The target is a DUF86 domain-containing protein.

Target sequence: MTSPRERRSAREYLADMREAVHAARSFTTGVTFDEFRKNREKQYAVTHALEVIGEAAKQVPASVRDEYPDIPWRDIIGMRDRLIHGYFSINIERLWNTVRDDLPGLEERLGKK

Starting binder sequence: MSDEEKKEALKRAKEALEKAEEKLAKAEEEAEKSEEKDPELEKKVDAAAEEAFKAMVNVGKVYHFIQNN

Predicted structure:
Amino acid sequence: MTSPRERRSAREYLADMREAVHAARSFTTGVTFDEFRKNREKQYAVTHALEVIGEAAKQVPASVRDEYPDIPWRDIIGMRDRLIHGYFSINIERLWNTVRDDLPGLEERLGKK
Amino acid sequence: MSDEEKKEALKRAKEALEKAEEKLAKAEEEAEKSEEKDPELEKKVDAAAEEAFKAMVNVGKVYHFIQNN
Repeated sequence: MTSPRERRSAREYLADMREAVHAARSFTTGVTFDEFRKNREKQYAVTHALEVIGEAAKQVPASVRDEYPDIPWRDIIGMRDRLIHGYFSINIERLWNTVRDDLPGLEERLGKK
Repeated sequence: MSDEEKKEALKRAKEALEKAEEKLAKAEEEAEKSEEKDPELEKKVDAAAEEAFKAMVNVGKVYHFIQNN
């Protein structure tokens, strides 16, 4: 059961997700993979954005997640751990592909509501 | 926040990352010198790596803030 306070908080977490998705996409807009691969600051910023998305998704109650059945909540919540295995193991190509291939659909689904 | 404050914030974030990387390198060297795998040394390496990761993400956070302001 979701209280009015929890629903207001969920709305804020959904907004955090939307903002972070938009930010991650902005860091790759008009940028080639070669340029992204050479830009550590953009890579770190995308990494931060993906962490924000995952953490905010964790905070959304299951009852609210059920209102967005097209959003792959489990995959989003686990996304950081699949892409980033600690400091030593950040796969730049998979990071890029996640932003370019997966985030547009997520942004659309978050904006439907 | 002024442009000068933004540049200083990014500089401080990068310096913190460098220090975390140095700490990690020292922990790795200590663990490598052991003839046997020492669970306490491995835990120390893991903790230093987590600190380095957090510092790296903070550089990304500061960079994002600066780009939007």

Every structure and outcome here is a computed prediction, untested by experiment.

## Design 1: V57M

The binder's V57 rests against the target's H48, so what does the longer side chain of V57M do? It is predicted to be tolerated, and the starting binder remains the incumbent, the best design so far. M57 reaches target T47 as well as H48, but binder M56 loses target Y87, which may offset the gain.

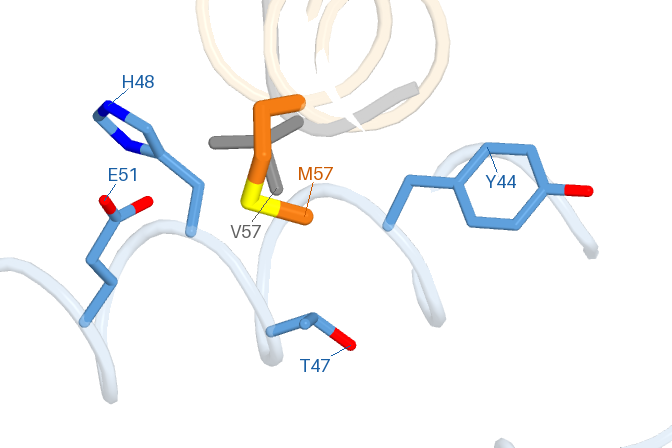
V57M near target Y44, T47, H48 and E51, with the old side chain gray, the new one orange and target residues blue. Here and below, any dashes link polar atoms that lie close in one sampled model; the description keeps to bonds found in a majority of the models.

## Design 2: E50G

What happens when E50G removes a binder side chain that only grazes target R80? Predicted binding is essentially unchanged, and the incumbent stays. G50 has no lasting target contact, suggesting that the glutamate contributes little here.

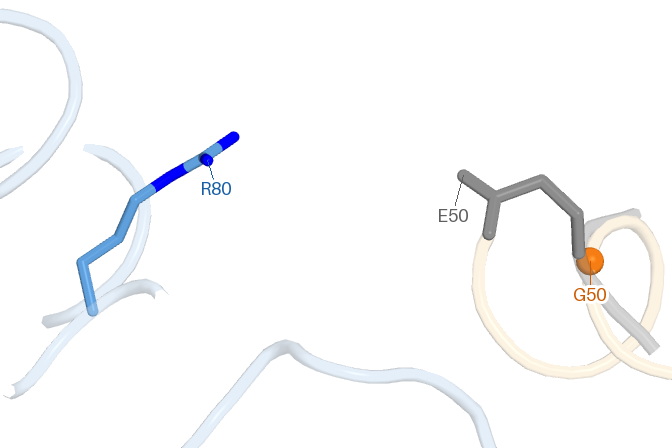
E50G beside target R80.

## Design 3: L17F+K61Y

Binder L17 lies on target Y44, and K61 on target H48. How does L17F+K61Y fare? Predicted binding is weaker, and the pair is dropped. No reliable binding arrangement emerges. Either ring might crowd its site, but their effects cannot be separated.

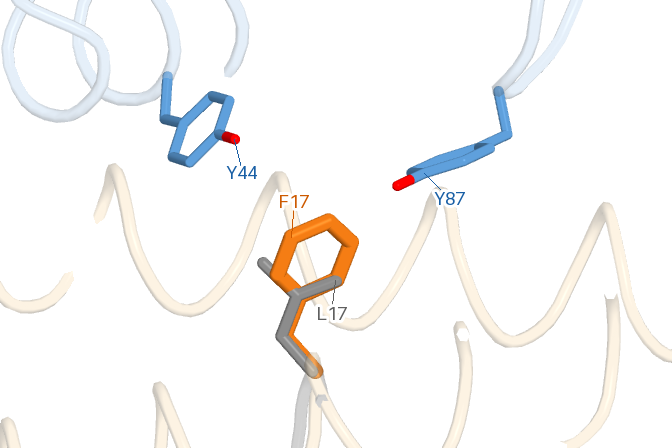
L17F, laid onto the incumbent's pose, near target Y44 and Y87.

## Design 4: L17I+E28S+V59L

What does L17I+E28S+V59L do, given that binder L17 and V59 both touch target Y44 and E28 touches target F88? The combination is predicted to be damaging and is discarded. The binder's placement becomes uncertain. Reshaping two neighbors of Y44 may spoil the fit, though the shortening at 28 could also matter.

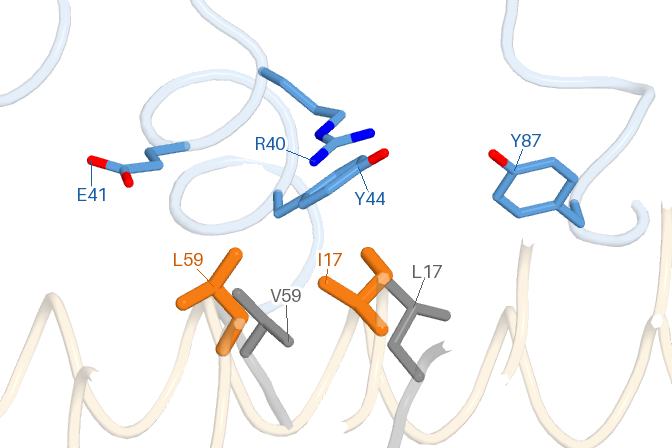
L17I and V59L near target R40, E41, Y44 and Y87.

## Design 5: E50A+Y63F

Binder E50 brushes target R80, while Y63 lies against target F27, E41 and K42. What follows from E50A+Y63F? Predicted binding holds level, so the incumbent stands. A50 makes no regular contact and F63 keeps all three partners, so the tyrosine hydroxyl appears dispensable.

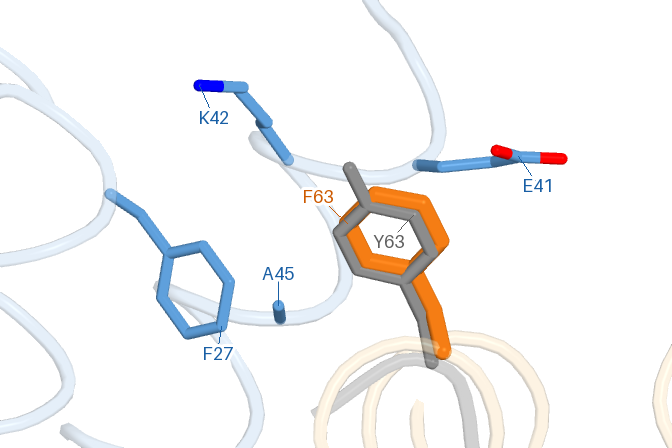
Y63F near target F27, E41, K42 and A45.

## Design 6: E28I+E50D+F53Y

Binder E28 meets target F88, E50 skims target R80, and F53 sits among target T47, R80, I84 and Y87. How does E28I+E50D+F53Y compare? Predicted binding is weaker, and the set is rejected. With no dependable model of the complex, contacts cannot identify the cause.

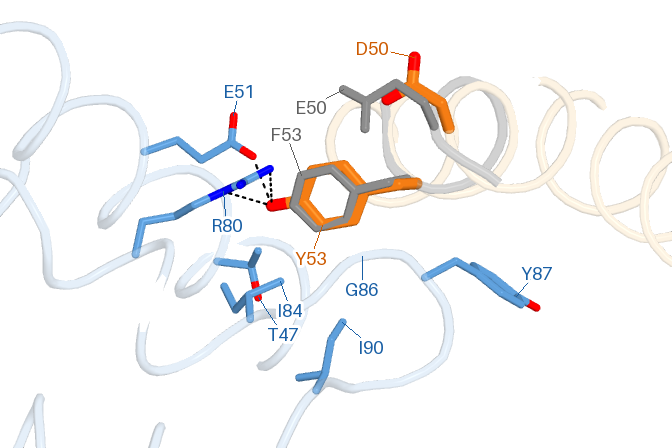
F53Y and E50D near target T47, E51, R80, I84 and Y87.

## Design 7: M56I+Y63H

Binder M56 spans target Y44, Y87 and I90, and Y63 covers target F27, E41 and K42. What is the effect of M56I+Y63H? It is predicted to be damaging and is not kept. The binder finds no convincing position. Branched isoleucine may fit poorly where a flexible chain lay, or histidine may be too polar beside F27.

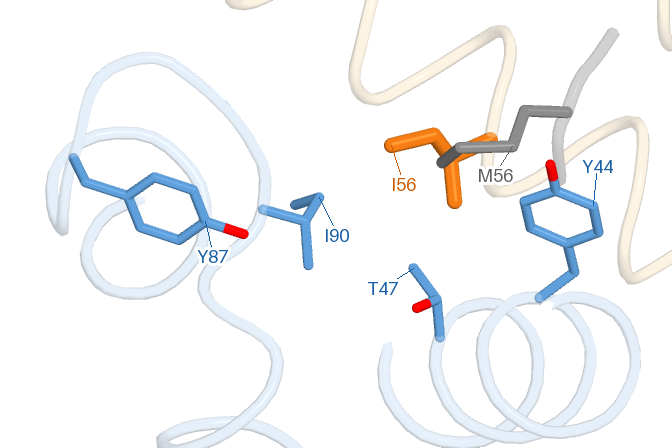
M56I near target Y44, T47, Y87 and I90.

## Design 8: E50D

What does E50D do alone, shortening the binder acid that just reaches target R80? It is predicted to be tolerated, leaving the incumbent in place. D50 forms no persistent contact. Design 6 therefore probably suffered from its other substitutions, or from the combination.

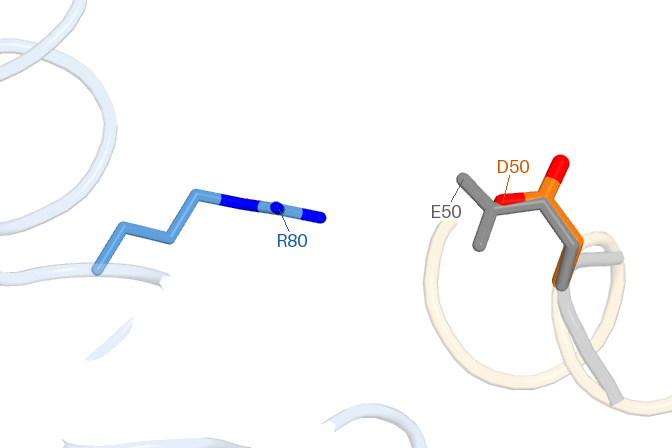
E50D beside target R80.

## Design 9: L24E+H64Y

Binder L24 leans on target Y87 and F88, and H64 on target A23 and F27. Where does L24E+H64Y lead? Predicted binding is much weaker, and both are abandoned. No trustworthy arrangement is found. A charge against two aromatic rings could be costly, as could extra bulk near A23.

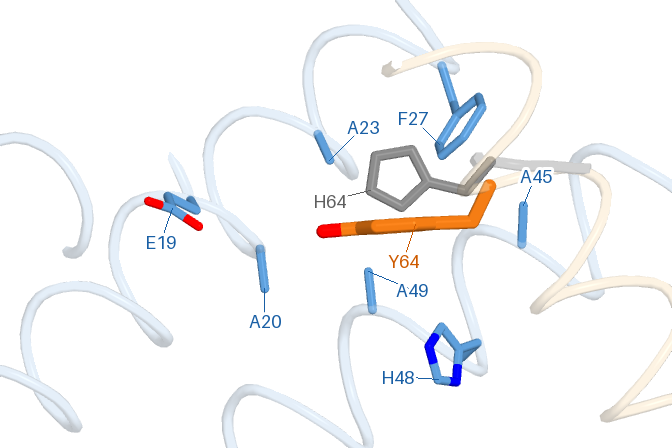
H64Y near target A20, A23, F27, A45 and H48.

## Design 10: F53Y+Y63V

Binder F53 contacts target T47, R80, I84 and Y87, and Y63 contacts target F27, E41 and K42. What comes of F53Y+Y63V? The pair is predicted to be advantageous and becomes the incumbent.

Y53 hydrogen-bonds to target E51 and keeps touching I84. V63 retains target F27 and E41 while exchanging K42 for A45. A hydroxyl plausibly suits the partly polar surface at 53, and a compact side chain may let the helix settle closer at 63. Neither earns the credit alone, and F53Y also appears in design 6, so its companions seem to matter.

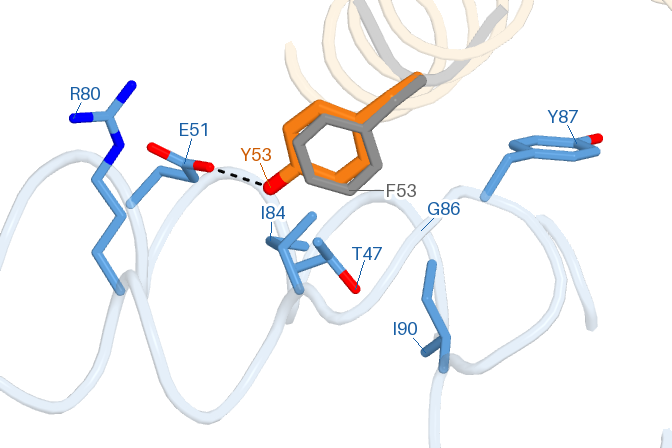
F53Y near target T47, E51, R80, I84 and Y87.

## Design 11: M56K

What happens when M56K puts a charge where the binder's methionine touches target Y44, Y87 and I90? Predicted binding is much stronger, making this the new incumbent.

K56 keeps only Y44, and the contacts around it shift. Binder E21 leaves target Y87 and forms a salt bridge with target R40. Binder E50 and Y53 pick up target F88, while L24 loses it. Lysine's hydrocarbon stem can still lie along Y44, and releasing Y87 may let that target loop find a better seat.

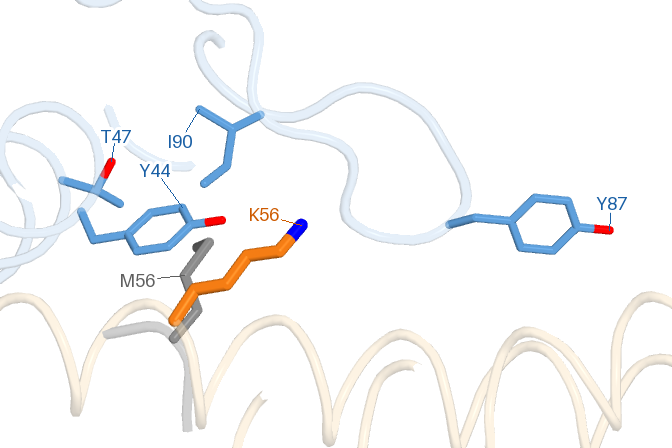
M56K near target Y44, T47, Y87 and I90.

## Design 12: E28F+V57M+H64L

Binder E28 now has no regular partner, V57 touches target H48 and E51, and H64 touches target A23 and F27. What does E28F+V57M+H64L bring? Predicted binding is stronger, and all three pass into the incumbent.

F28 meets target Y87, M57 lies across Y44, T47 and H48, and L64 rests on F27. Binder Y53 moves its hydrogen bond from target E51 to R80. Added nonpolar contact with the target's rings is a likely explanation, though individual shares are unknown, and V57M alone was neutral in the starting binder.

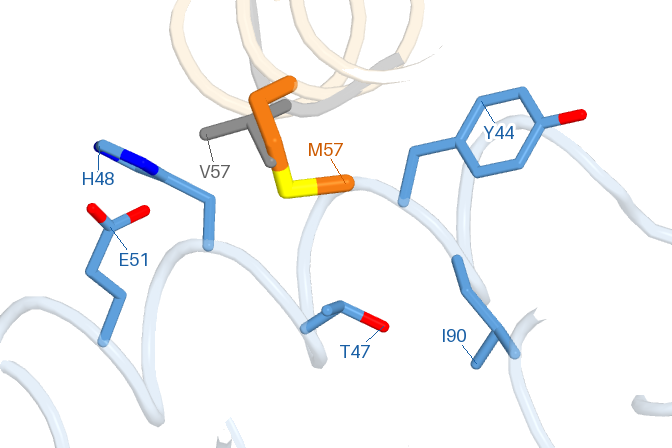
V57M near target Y44, T47, H48, E51 and I90.

## Design 13: V63F

Binder V63 sits against target F27, E41 and A45. What if V63F returns a ring there? It is predicted to be severely damaging, so valine stays. The complex can no longer be modelled with confidence. Since phenylalanine is tolerated in design 5, the rearranged interface has probably lost the room it once had.

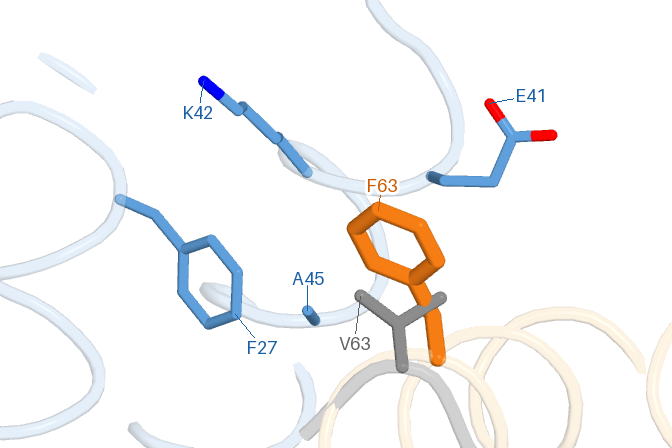
V63F near target F27, E41, K42 and A45.

## Design 14: G60F+K61Y

Binder G60 lightly touches target Y44, A45 and H48, and K61 rests on H48. How does G60F+K61Y perform? Predicted binding is far weaker, and the incumbent remains. The binder docks differently, with F60 against target E19, A20, A23, A49 and V52, and Y61 hydrogen-bonded to E19. These contacts may simply reflect displacement by rings too large for the original site.

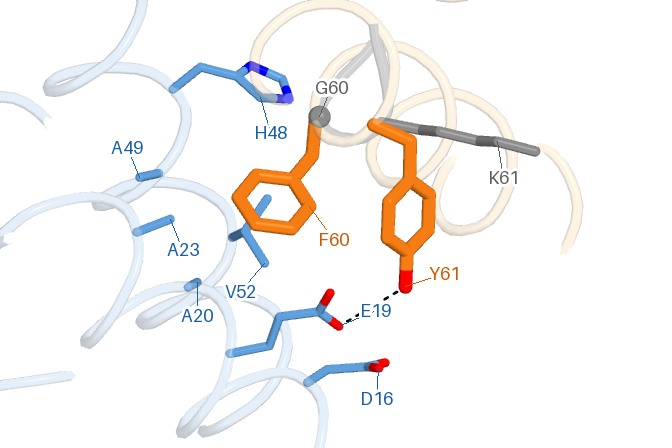
G60F and K61Y near target E19, A20, A23, A49 and V52, with the incumbent laid onto this design's pose.

## Design 15: G60A+K61A

What about G60A+K61A, at the binder glycine facing target Y44, A45 and H48 and the lysine lying on H48? This pair is predicted to be highly damaging and is set aside. No clear placement results. Even a methyl group may be too much at 60, but every design altering that glycine also removes K61, whose loss could be responsible.

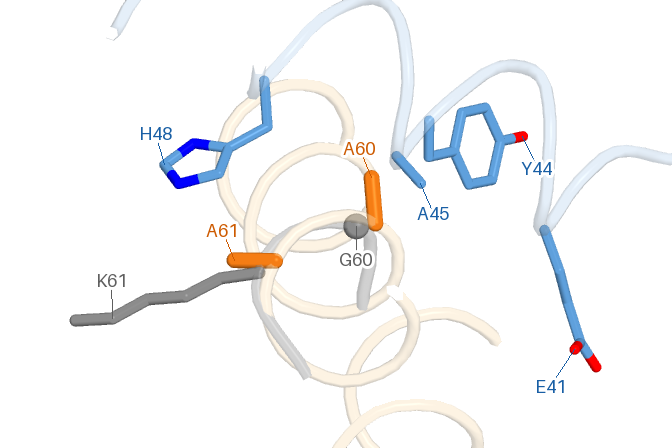
G60A and K61A, laid onto the incumbent's pose, near target E41, Y44, A45 and H48.

## Design 16: Y53F+K56M

Binder Y53 hydrogen-bonds to target R80 and touches I84, F88 and I90, while K56 lies on target Y44. What happens when Y53F+K56M restores the starting residues? Predicted binding is much weaker, so the incumbent is retained.

F53 lacks the hydrogen bond. Target Y87 returns to binder M56, E21 and L24, and leaves F28, E42 and V45. This supports the idea that position 56 influences where Y87 sits, although the missing hydroxyl may share the blame.

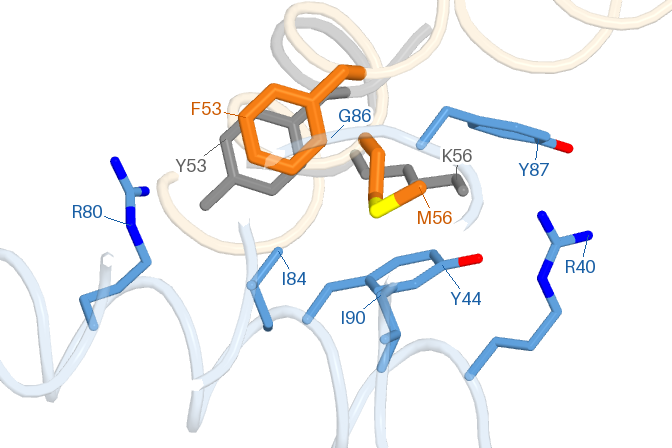
Y53F and K56M near target R40, Y44, R80, I84, Y87 and I90.

## Design 17: D46A+Y53K

Binder D46 touches target Y87, and Y53 bonds to target R80 beside I84, F88 and I90. What is the result of D46A+Y53K? The pair is predicted to be strongly damaging and is not adopted. A46 loses contact, and binder E42 and V45 also part from Y87. K53 touches F88 but brings its positive charge close to R80. Repulsion and a loosened hold on Y87 probably both contribute.

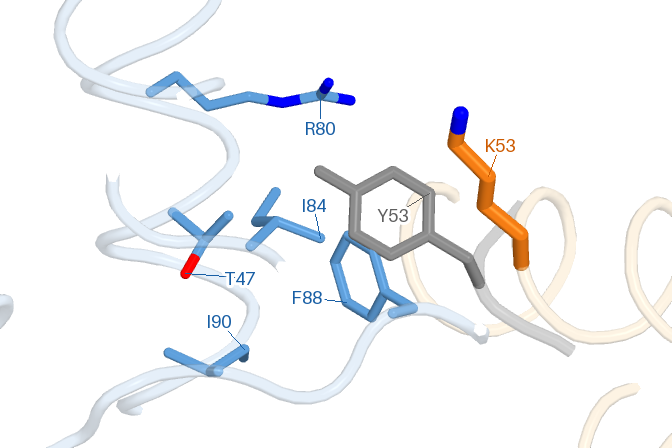
Y53K near target T47, R80, I84, F88 and I90.

## What the predictions favor

The best overall is design 12, which carries E28F+F53Y+M56K+V57M+Y63V+H64L and is predicted to bind much more strongly than the starting binder.

Final sequence: MSDEEKKEALKRAKEALEKAEEKLAKAFEEAEKSEEKDPELEKKVDAAAEEAYKAKMNVGKVVLFIQNN

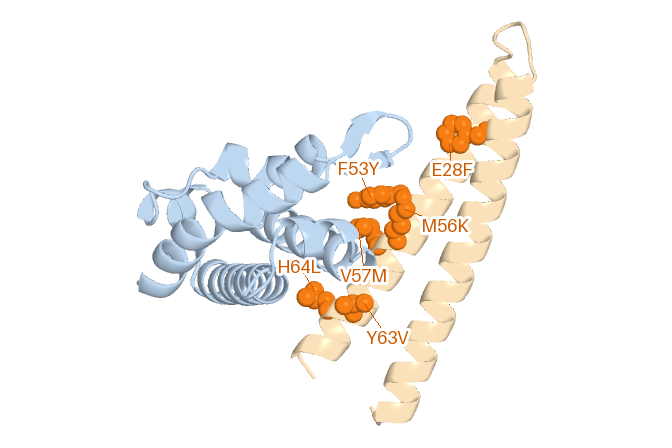
The final complex, with the target pale blue, the binder pale orange and side chains that differ from the start as orange spheres.

The predictions favor covering the target's exposed rings. Target Y44 takes aliphatic contact from binder L17, K56, M57 and V59, with lysine preferred to methionine at 56. Target Y87 lies against binder F28, V45, D46 and A49 and hydrogen-bonds to E42. Target F27 suits modest nonpolar side chains, V63 and L64, alongside Q67, which hydrogen-bonds to target S26.

At binder position 53, tyrosine offers both a ring for target I84, F88 and I90 and a hydroxyl for R80. Binder K14 and E21 supply opposite charges for target E41 and R40. Position 50 accepts several small residues, at least in the starting binder.

The predictions argue against a ring at 63 in the final interface and, less directly, against a positive charge near target R80. Binder G60 and K61, facing target H48, are best left alone, though they are never changed singly.